Designing a minibinder for a Bacillaceae glutaredoxin family protein

The starting design is a helical minibinder of 74 residues that rests two of its helices against the target, a glutaredoxin family protein from Bacillaceae.

Target sequence: MLLLYTIEGCSQCHKVKGRLNSLSLPFIERNILKHKSLAAELQAINGEVVIPALRADNKIFTGCQLNKILKDENVHELHLYVDGC

Starting design: SEEEAAAWKESEAPYPLVFLKKLLKIVSGNKRLKKKVKKLLKKLKKDKSPRSLYRIHKEGIRIYVQFLEEEAQQ

The predicted pose of the binder on its target:
Amino acid sequence: MLLLYTIEGCSQCHKVKGRLNSLSLPFIERNILKHKSLAAELQAINGEVVIPALRADNKIFTGCQLNKILKDENVHELHLYVDGC
Amino acid sequence: SEEEAAAWKESEAPYPLVFLKKLLKIVSGNKRLKKKVKKLLKKLKKDKSPRSLYRIHKEGIRIYVQFLEEEAQQ
Repeated sequence: MLLLYTIEGCSQCHKVKGRLNSLSLPFIERNILKHKSLAAELQAINGEVVIPALRADNKIFTGCQLNKILKDENVHELHLYVDGC
Repeated sequence: SEEEAAAWKESEAPYPLVFLKKLLKIVSGNKRLKKKVKKLLKKLKKDKSPRSLYRIHKEGIRIYVQFLEEEAQQ
């Protein structure tokens, strides 16, 4: 299961959502400005709040790691987390 | 390449104006944090380079986290 942590007014969040949609990778958006507990959840998992953040089960991708996993040569790894639906 | 990845990342720098305006409303009851958000809005007006936008975005998130921590402390 893929979870995308976002904030309102984040252009990079919009681009990541567009990328996941174009790849037919279902995800749940978790807006931390709308739901305060999600910021605490992300801090507990990652050690800090970084946006955007893509969570795949117990793994989290931010910054450079997020950009890398969304590249064509790497994105097949994300499909592993959606087949269990 | 690393140069292409860095350039791609800089061209995709978040533009945080909408975020900071919403954050300003969220922290409005905390004078100290409100002042910090206003300072970020001034920096955004002065310097829109990709590096500055990334720094402002990250600092805005830190202010939001600080706000939530202070609310939890009562």

From the binder's second helix, V18 lies against target G9, F19 covers target I7 and L33, and K22 forms a salt bridge with target E8. On the fourth helix, H57 touches target I7 and hydrogen bonds to the backbone of target I51, I61 meets target V49 and I51, and V65 also leans on that valine. Binder Y64 lies over target I32 and L33, hydrogen bonding to the backbone of the former. Binder L68 and E71 both meet target K36, the glutamate through a salt bridge.

All structures and effects on binding described here are computed, not measured, and may be mistaken. Each variant is made from the working design, the best so far, and compared with it. Substitutions are always in the binder.

1. What does Y15D do in the second helix? It is predicted to be neutral, and the starting design stays. The tyrosine only grazes target G9 and S11, while the aspartate residue makes a hydrogen bond to target S11 that involves backbone. The ring contributes little contact in this pose, which may be why a small charged residue can stand in for it.

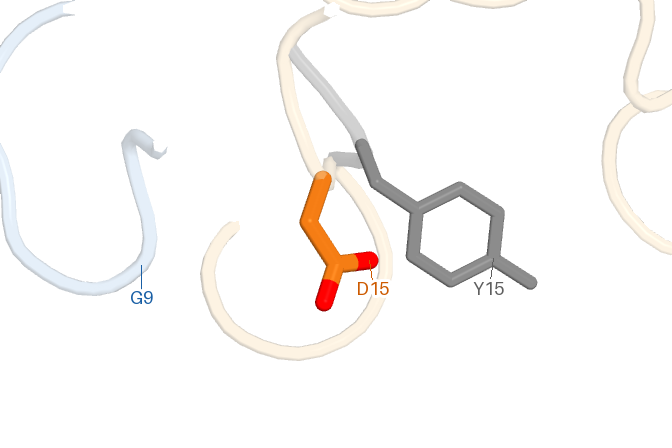
Y15D near target G9, with the old side chain in gray, the new one in orange and the target in blue. Only one of the repeated predictions is pictured each time, with dashes for its possible hydrogen bonds; a bond that most other predictions lack is treated as absent in the text.

2. How does K22N, further along that helix, fare? Predicted binding is weaker, so the lysine stays. K22 lies along target E8 and pairs with its negative charge. The shorter, uncharged asparagine hydrogen bonds to the backbone of that residue instead, and binder I26 comes into contact with target L33. These new contacts apparently do not make up for the salt bridge.

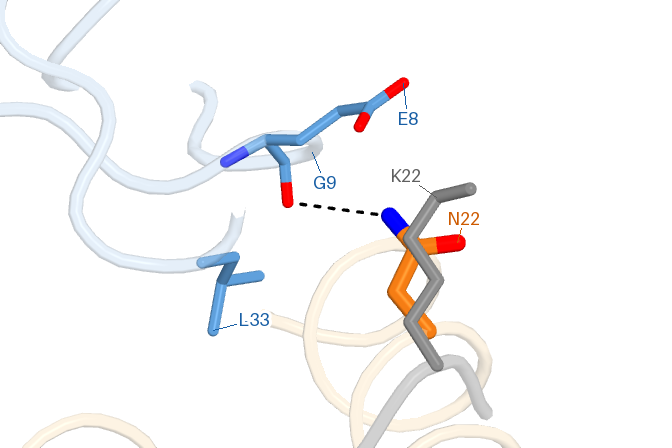
K22N with target E8, G9 and L33.

3. What happens with V18T? Predicted affinity is essentially unchanged, and the substitution is not kept. Threonine has nearly the shape of valine, with a hydroxyl in place of a methyl, and both sit against target G9. This spot on the target's loop seems to tolerate some polarity.

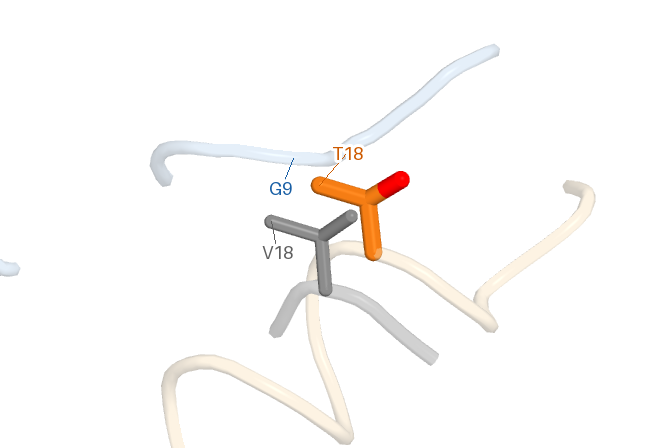
V18T beside target G9.

4. What about E70D, in the fourth helix? This is predicted to be neutral and is set aside. Neither acid makes lasting contact with the target, so shortening the side chain while keeping its charge plausibly matters little. Binder F19 adds a contact with target G9, to no evident benefit.

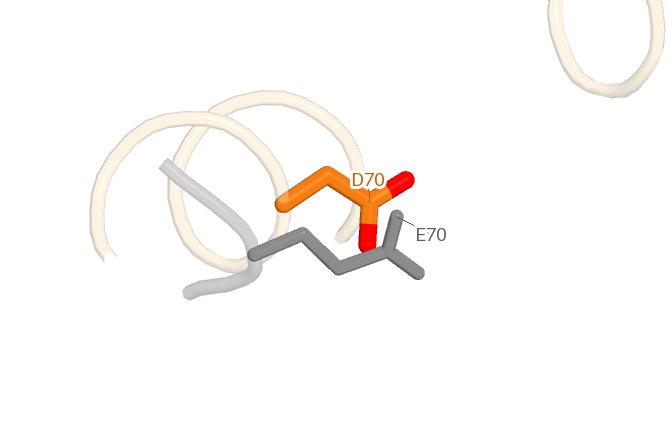
E70D, with no target residue close enough to draw.

5. How does the fourth helix take V65R? The result is a large predicted loss, and the valine is retained. V65 makes a hydrophobic contact with target V49. With arginine, the model cannot place the binder reliably, so no new contacts can be described. A long, charged side chain is probably a poor match for this nonpolar spot.

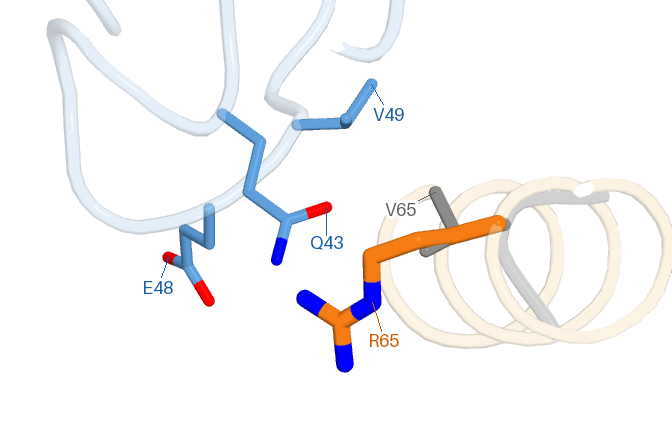
V65R with target Q43, E48 and V49.

6. What comes of S52T, earlier in the same helix? Predicted affinity increases greatly, and this variant becomes the working design. Neither serine nor threonine has a steady contact with the target. The change at the interface is elsewhere, with binder Y15 now settling against target S11. The added methyl might adjust how the binder's helices sit together, but the contacts do not explain the size of the gain.

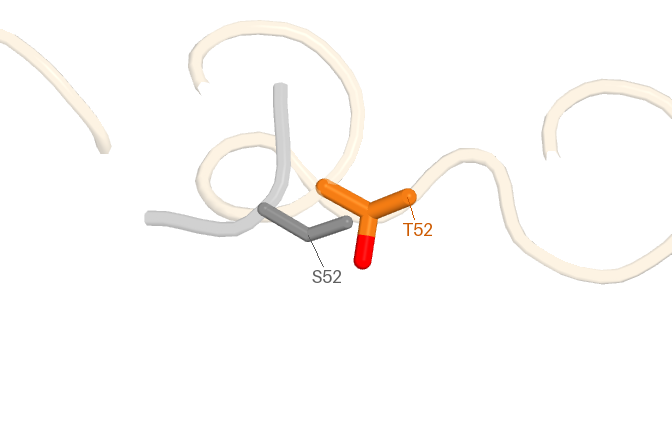
S52T, with no target residue near enough to show.

7. What is the effect of E71Q, toward the end of the fourth helix? It is predicted to be strongly deleterious and is dropped. The glutamate forms a salt bridge with target K36, whereas glutamine, similar in size but uncharged, holds no steady contact. Since the shape hardly changes, the negative charge is probably what counts opposite this lysine.

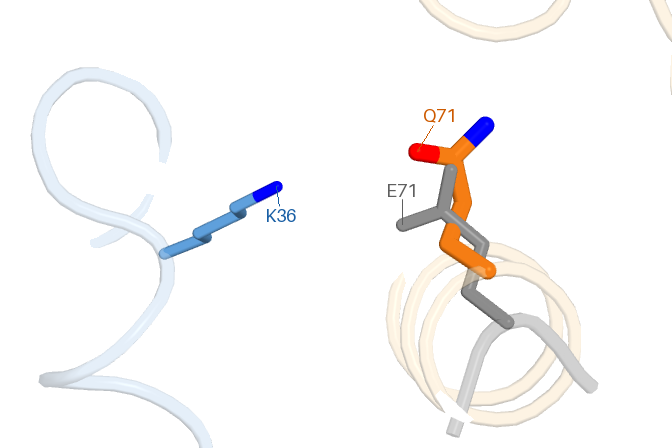
E71Q opposite target K36.

8. What do S1I, F19V and K22N do together? Predicted binding is much weaker, and none is carried forward. At the binder's N-terminus, isoleucine gives up the serine's faint touch on target C64. V19 keeps target I7 and G9 and adds target C10, but no longer reaches target L33 as the phenyl ring does. N22 again hydrogen bonds to the backbone of target E8 in place of the lysine's contact.

Elsewhere, binder P14 gains target Q12, while binder Y15 stops resting on target S11 and binder H57 on target I51. Thinner hydrophobic coverage may contribute, but the loss cannot be assigned to any one substitution.

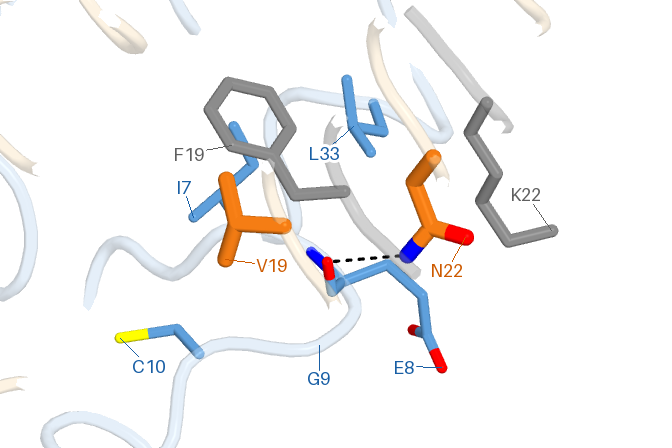
F19V and K22N with target I7, E8, G9, C10 and L33.

9. Does A5Y, in the first helix, change anything? Predicted affinity decreases sharply, so the alanine stays. Neither residue holds a contact with the target, yet binder W8 comes away from target Q12 and binder Y15 from target S11. The bulky ring may shift the binder's N-terminal region and so disturb its neighbors' contacts.

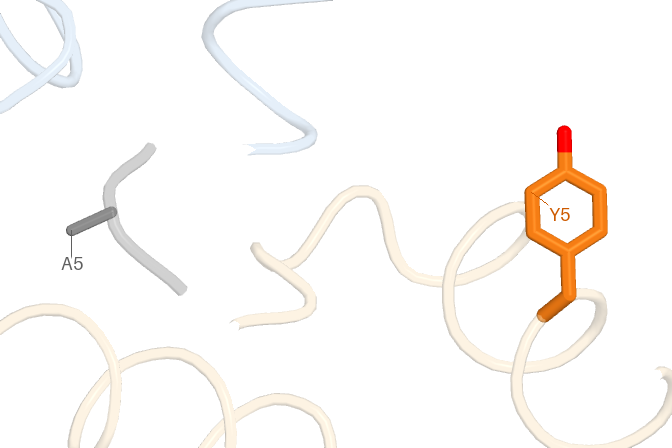
A5Y, with the old binder laid onto the new pose and no target residue close enough to draw.

10. How does the combination of V18A, F19W and V65I compare? It gives a predicted loss, and the working design stands. Each new residue keeps its predecessor's partners: A18 meets target G9, I65 meets target V49, and W19 covers target I7, G9 and L33, adding a hydrogen bond between its backbone and that of the glycine.

Nearby, binder Y15 trades close packing on target S11 for a hydrogen bond involving backbone, and binder K22 trades packing on target E8 for a salt bridge. Binder H57 no longer nestles against target I51. The resized side chains may loosen the overall fit, though their separate effects are unknown.

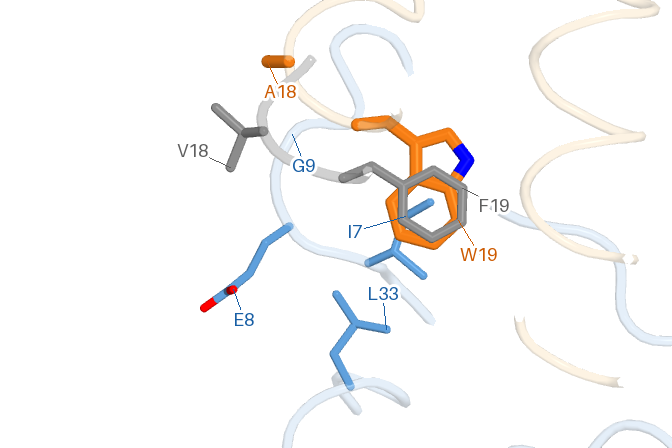
F19W and V18A with target I7, E8, G9 and L33.

11. What follows from E12H, in the second helix? Predicted binding is far weaker, and the substitution is discarded. The glutamate only brushes target S11, Q12 and K15, while histidine lies directly against that lysine. Binder S11 gains a hydrogen bond involving backbone with target K15, binder P14 meets target Q12, and binder Y15 again swaps packing on target S11 for a hydrogen bond. Removing a negative charge near target K15 may cost more than the new contacts return.

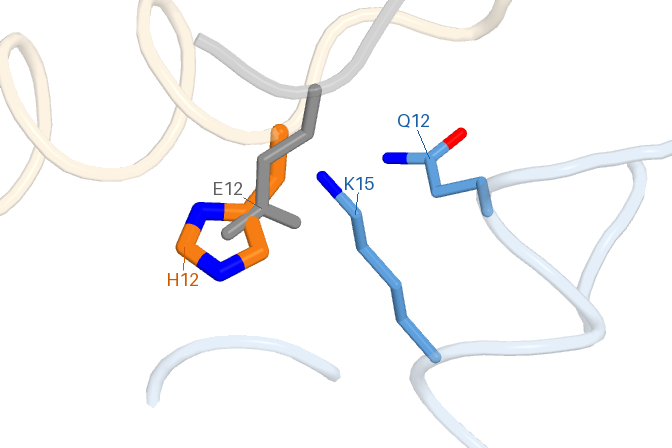
E12H with target Q12 and K15.

12. What does W8Y do in the loop between the first two helices? It is predicted to be deleterious, so the tryptophan stays. W8 rests on target Q12, but the tyrosine finds no steady partner, and binder Y15 loses its packing on target S11. In this pose the smaller ring may fall short of the target.

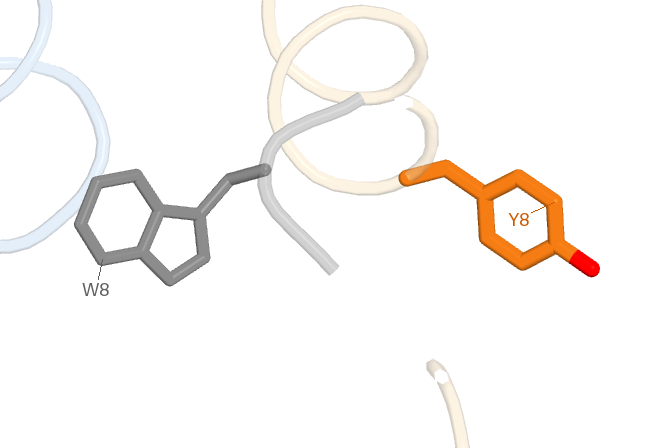
W8Y, with the old binder laid onto the new pose and no target residue near enough to show.

13. What is the joint effect of E2D, E12D and K42R? Predicted affinity increases, and all three join S52T in the working design. Each preserves charge. Position 2 in the first helix and position 42 in the third have no steady target contact before or after, while D12 sits against target S11, which the longer glutamate only grazes.

Binder A7 gains hydrogen bonds involving backbone with target Q12 and K15, and binder Y15 moves from target S11 to I7. Binder V18 and K22 lose their packing on target G9 and E8, respectively. A shorter acid may let this region seat differently, but the gain belongs to the set as a whole.

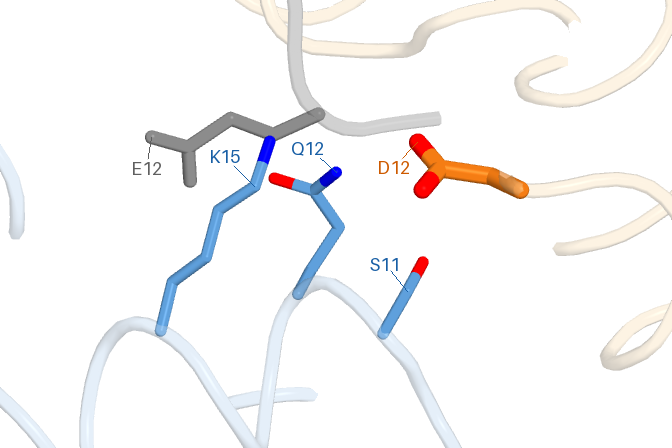
E12D with target S11, Q12 and K15, with the old binder laid onto the new pose.

14. How does W8Y fare in this background? Here it is predicted to be beneficial, and it is carried forward. The tyrosine now keeps the tryptophan's contact with target Q12. Binder D12 forms a salt bridge with target K15, and binder Y15 lies against target S11 and H14. In exchange, binder Y15 and I61 leave target I7, and binder A7 loses its hydrogen bond to target Q12.

The preceding substitutions may have brought the loop to where a smaller ring fits. The contrast with variant 12 shows that a substitution's predicted effect can reverse when other residues change.

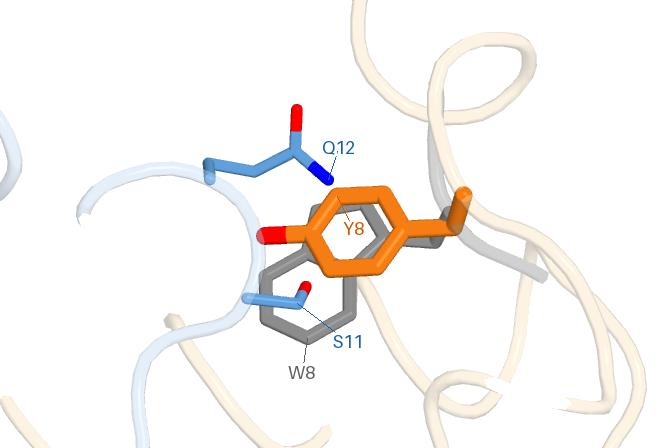
W8Y with target S11 and Q12.

15. What about E3H, in the first helix? Predicted binding stays about the same, and the glutamate is kept. E3 touches target C64, whereas histidine makes no lasting contact. That contact seems to contribute little.

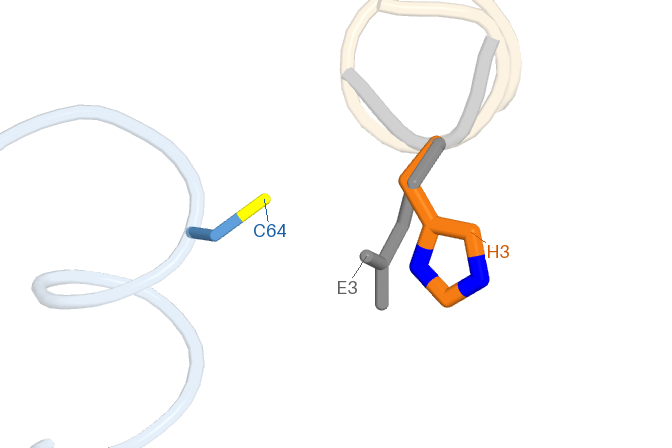
E3H near target C64.

16. What happens with K22T? It is predicted to be neutral, leaving the working design as it is. The lysine lies along target E8, while threonine only skims target E8 and L33, and binder V18 picks up contact with the glutamate. Unlike the lysine replaced in variant 2, this one makes no salt bridge, so there may be less to lose.

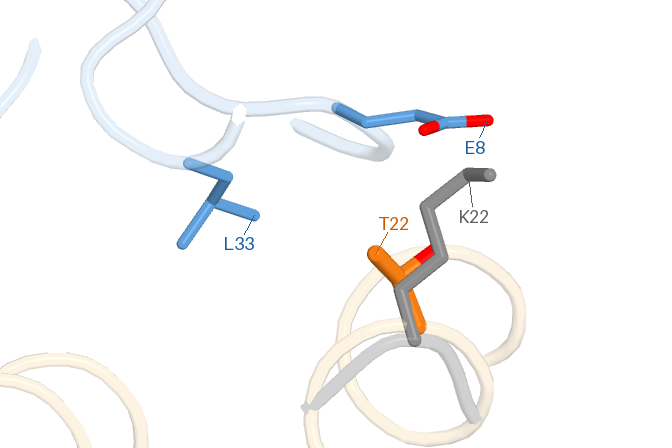
K22T with target E8 and L33.

17. What do S1A, F19I and E71D do as a set? Predicted affinity decreases, and none is adopted. A1 loses the serine's slight contact with target C64. I19 keeps target I7 but gives up target G9 and L33. D71 preserves the salt bridge with target K36, and binder K22 regains one with target E8. With these charge pairs in place, the missing ring at position 19 is a plausible cause, although no variant isolates it.

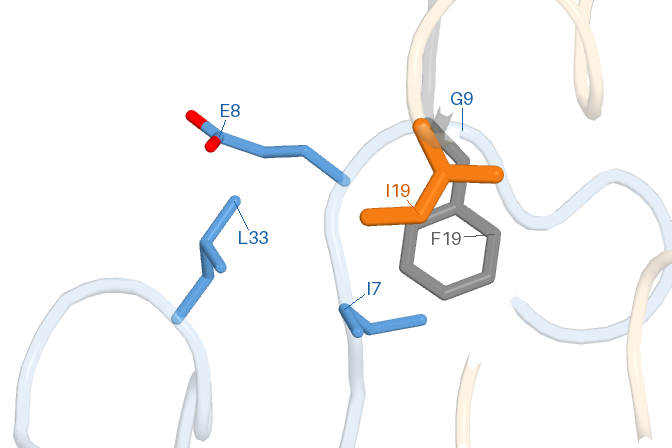
F19I with target I7, E8, G9 and L33.

The best design is variant 14, which carries E2D, W8Y, E12D, K42R and S52T. Its predicted binding is much stronger than that of the starting design, and its interface is modelled with confidence.

Final design: SDEEAAAYKESDAPYPLVFLKKLLKIVSGNKRLKKKVKKLLRKLKKDKSPRTLYRIHKEGIRIYVQFLEEEAQQ

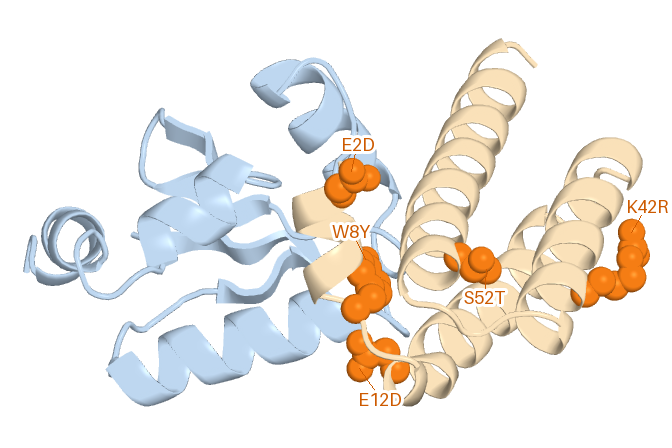
The whole final complex, with the target in pale blue, the binder in pale orange and the side chains that differ from the start as orange spheres.

For this target, the predictions favor a hydrophobic core with acids facing the target's lysines. The core uses binder F19 across target I7, G9 and L33, and compact nonpolar residues at binder positions 61 and 65 against target V49, with I61 also meeting target I51. Binder H57 and Y64 combine ring contacts with hydrogen bonds to the backbone of target I51 and I32, respectively, though neither is varied here.

The clearest predicted preference for a charge is an acid at binder position 71, opposite target K36. On the other flank, the favored arrangement has binder D12 paired with target K15, binder Y8 on target Q12, and binder Y15 along target G9, C10, S11 and H14. Tyrosine at position 8 is favored only after E2D, E12D and K42R. Threonine at position 52 brings a large predicted gain without steady target contact, while binder positions 3, 18 and 70 tolerate the single substitutions tried, and position 22 accepts threonine in the final background.

The predictions argue against arginine at binder position 65, glutamine at 71, histidine at 12, tyrosine at 5, and asparagine at 22 where it displaces a salt bridge. Every variant that replaces binder F19 is also predicted to bind more weakly, although always alongside other substitutions.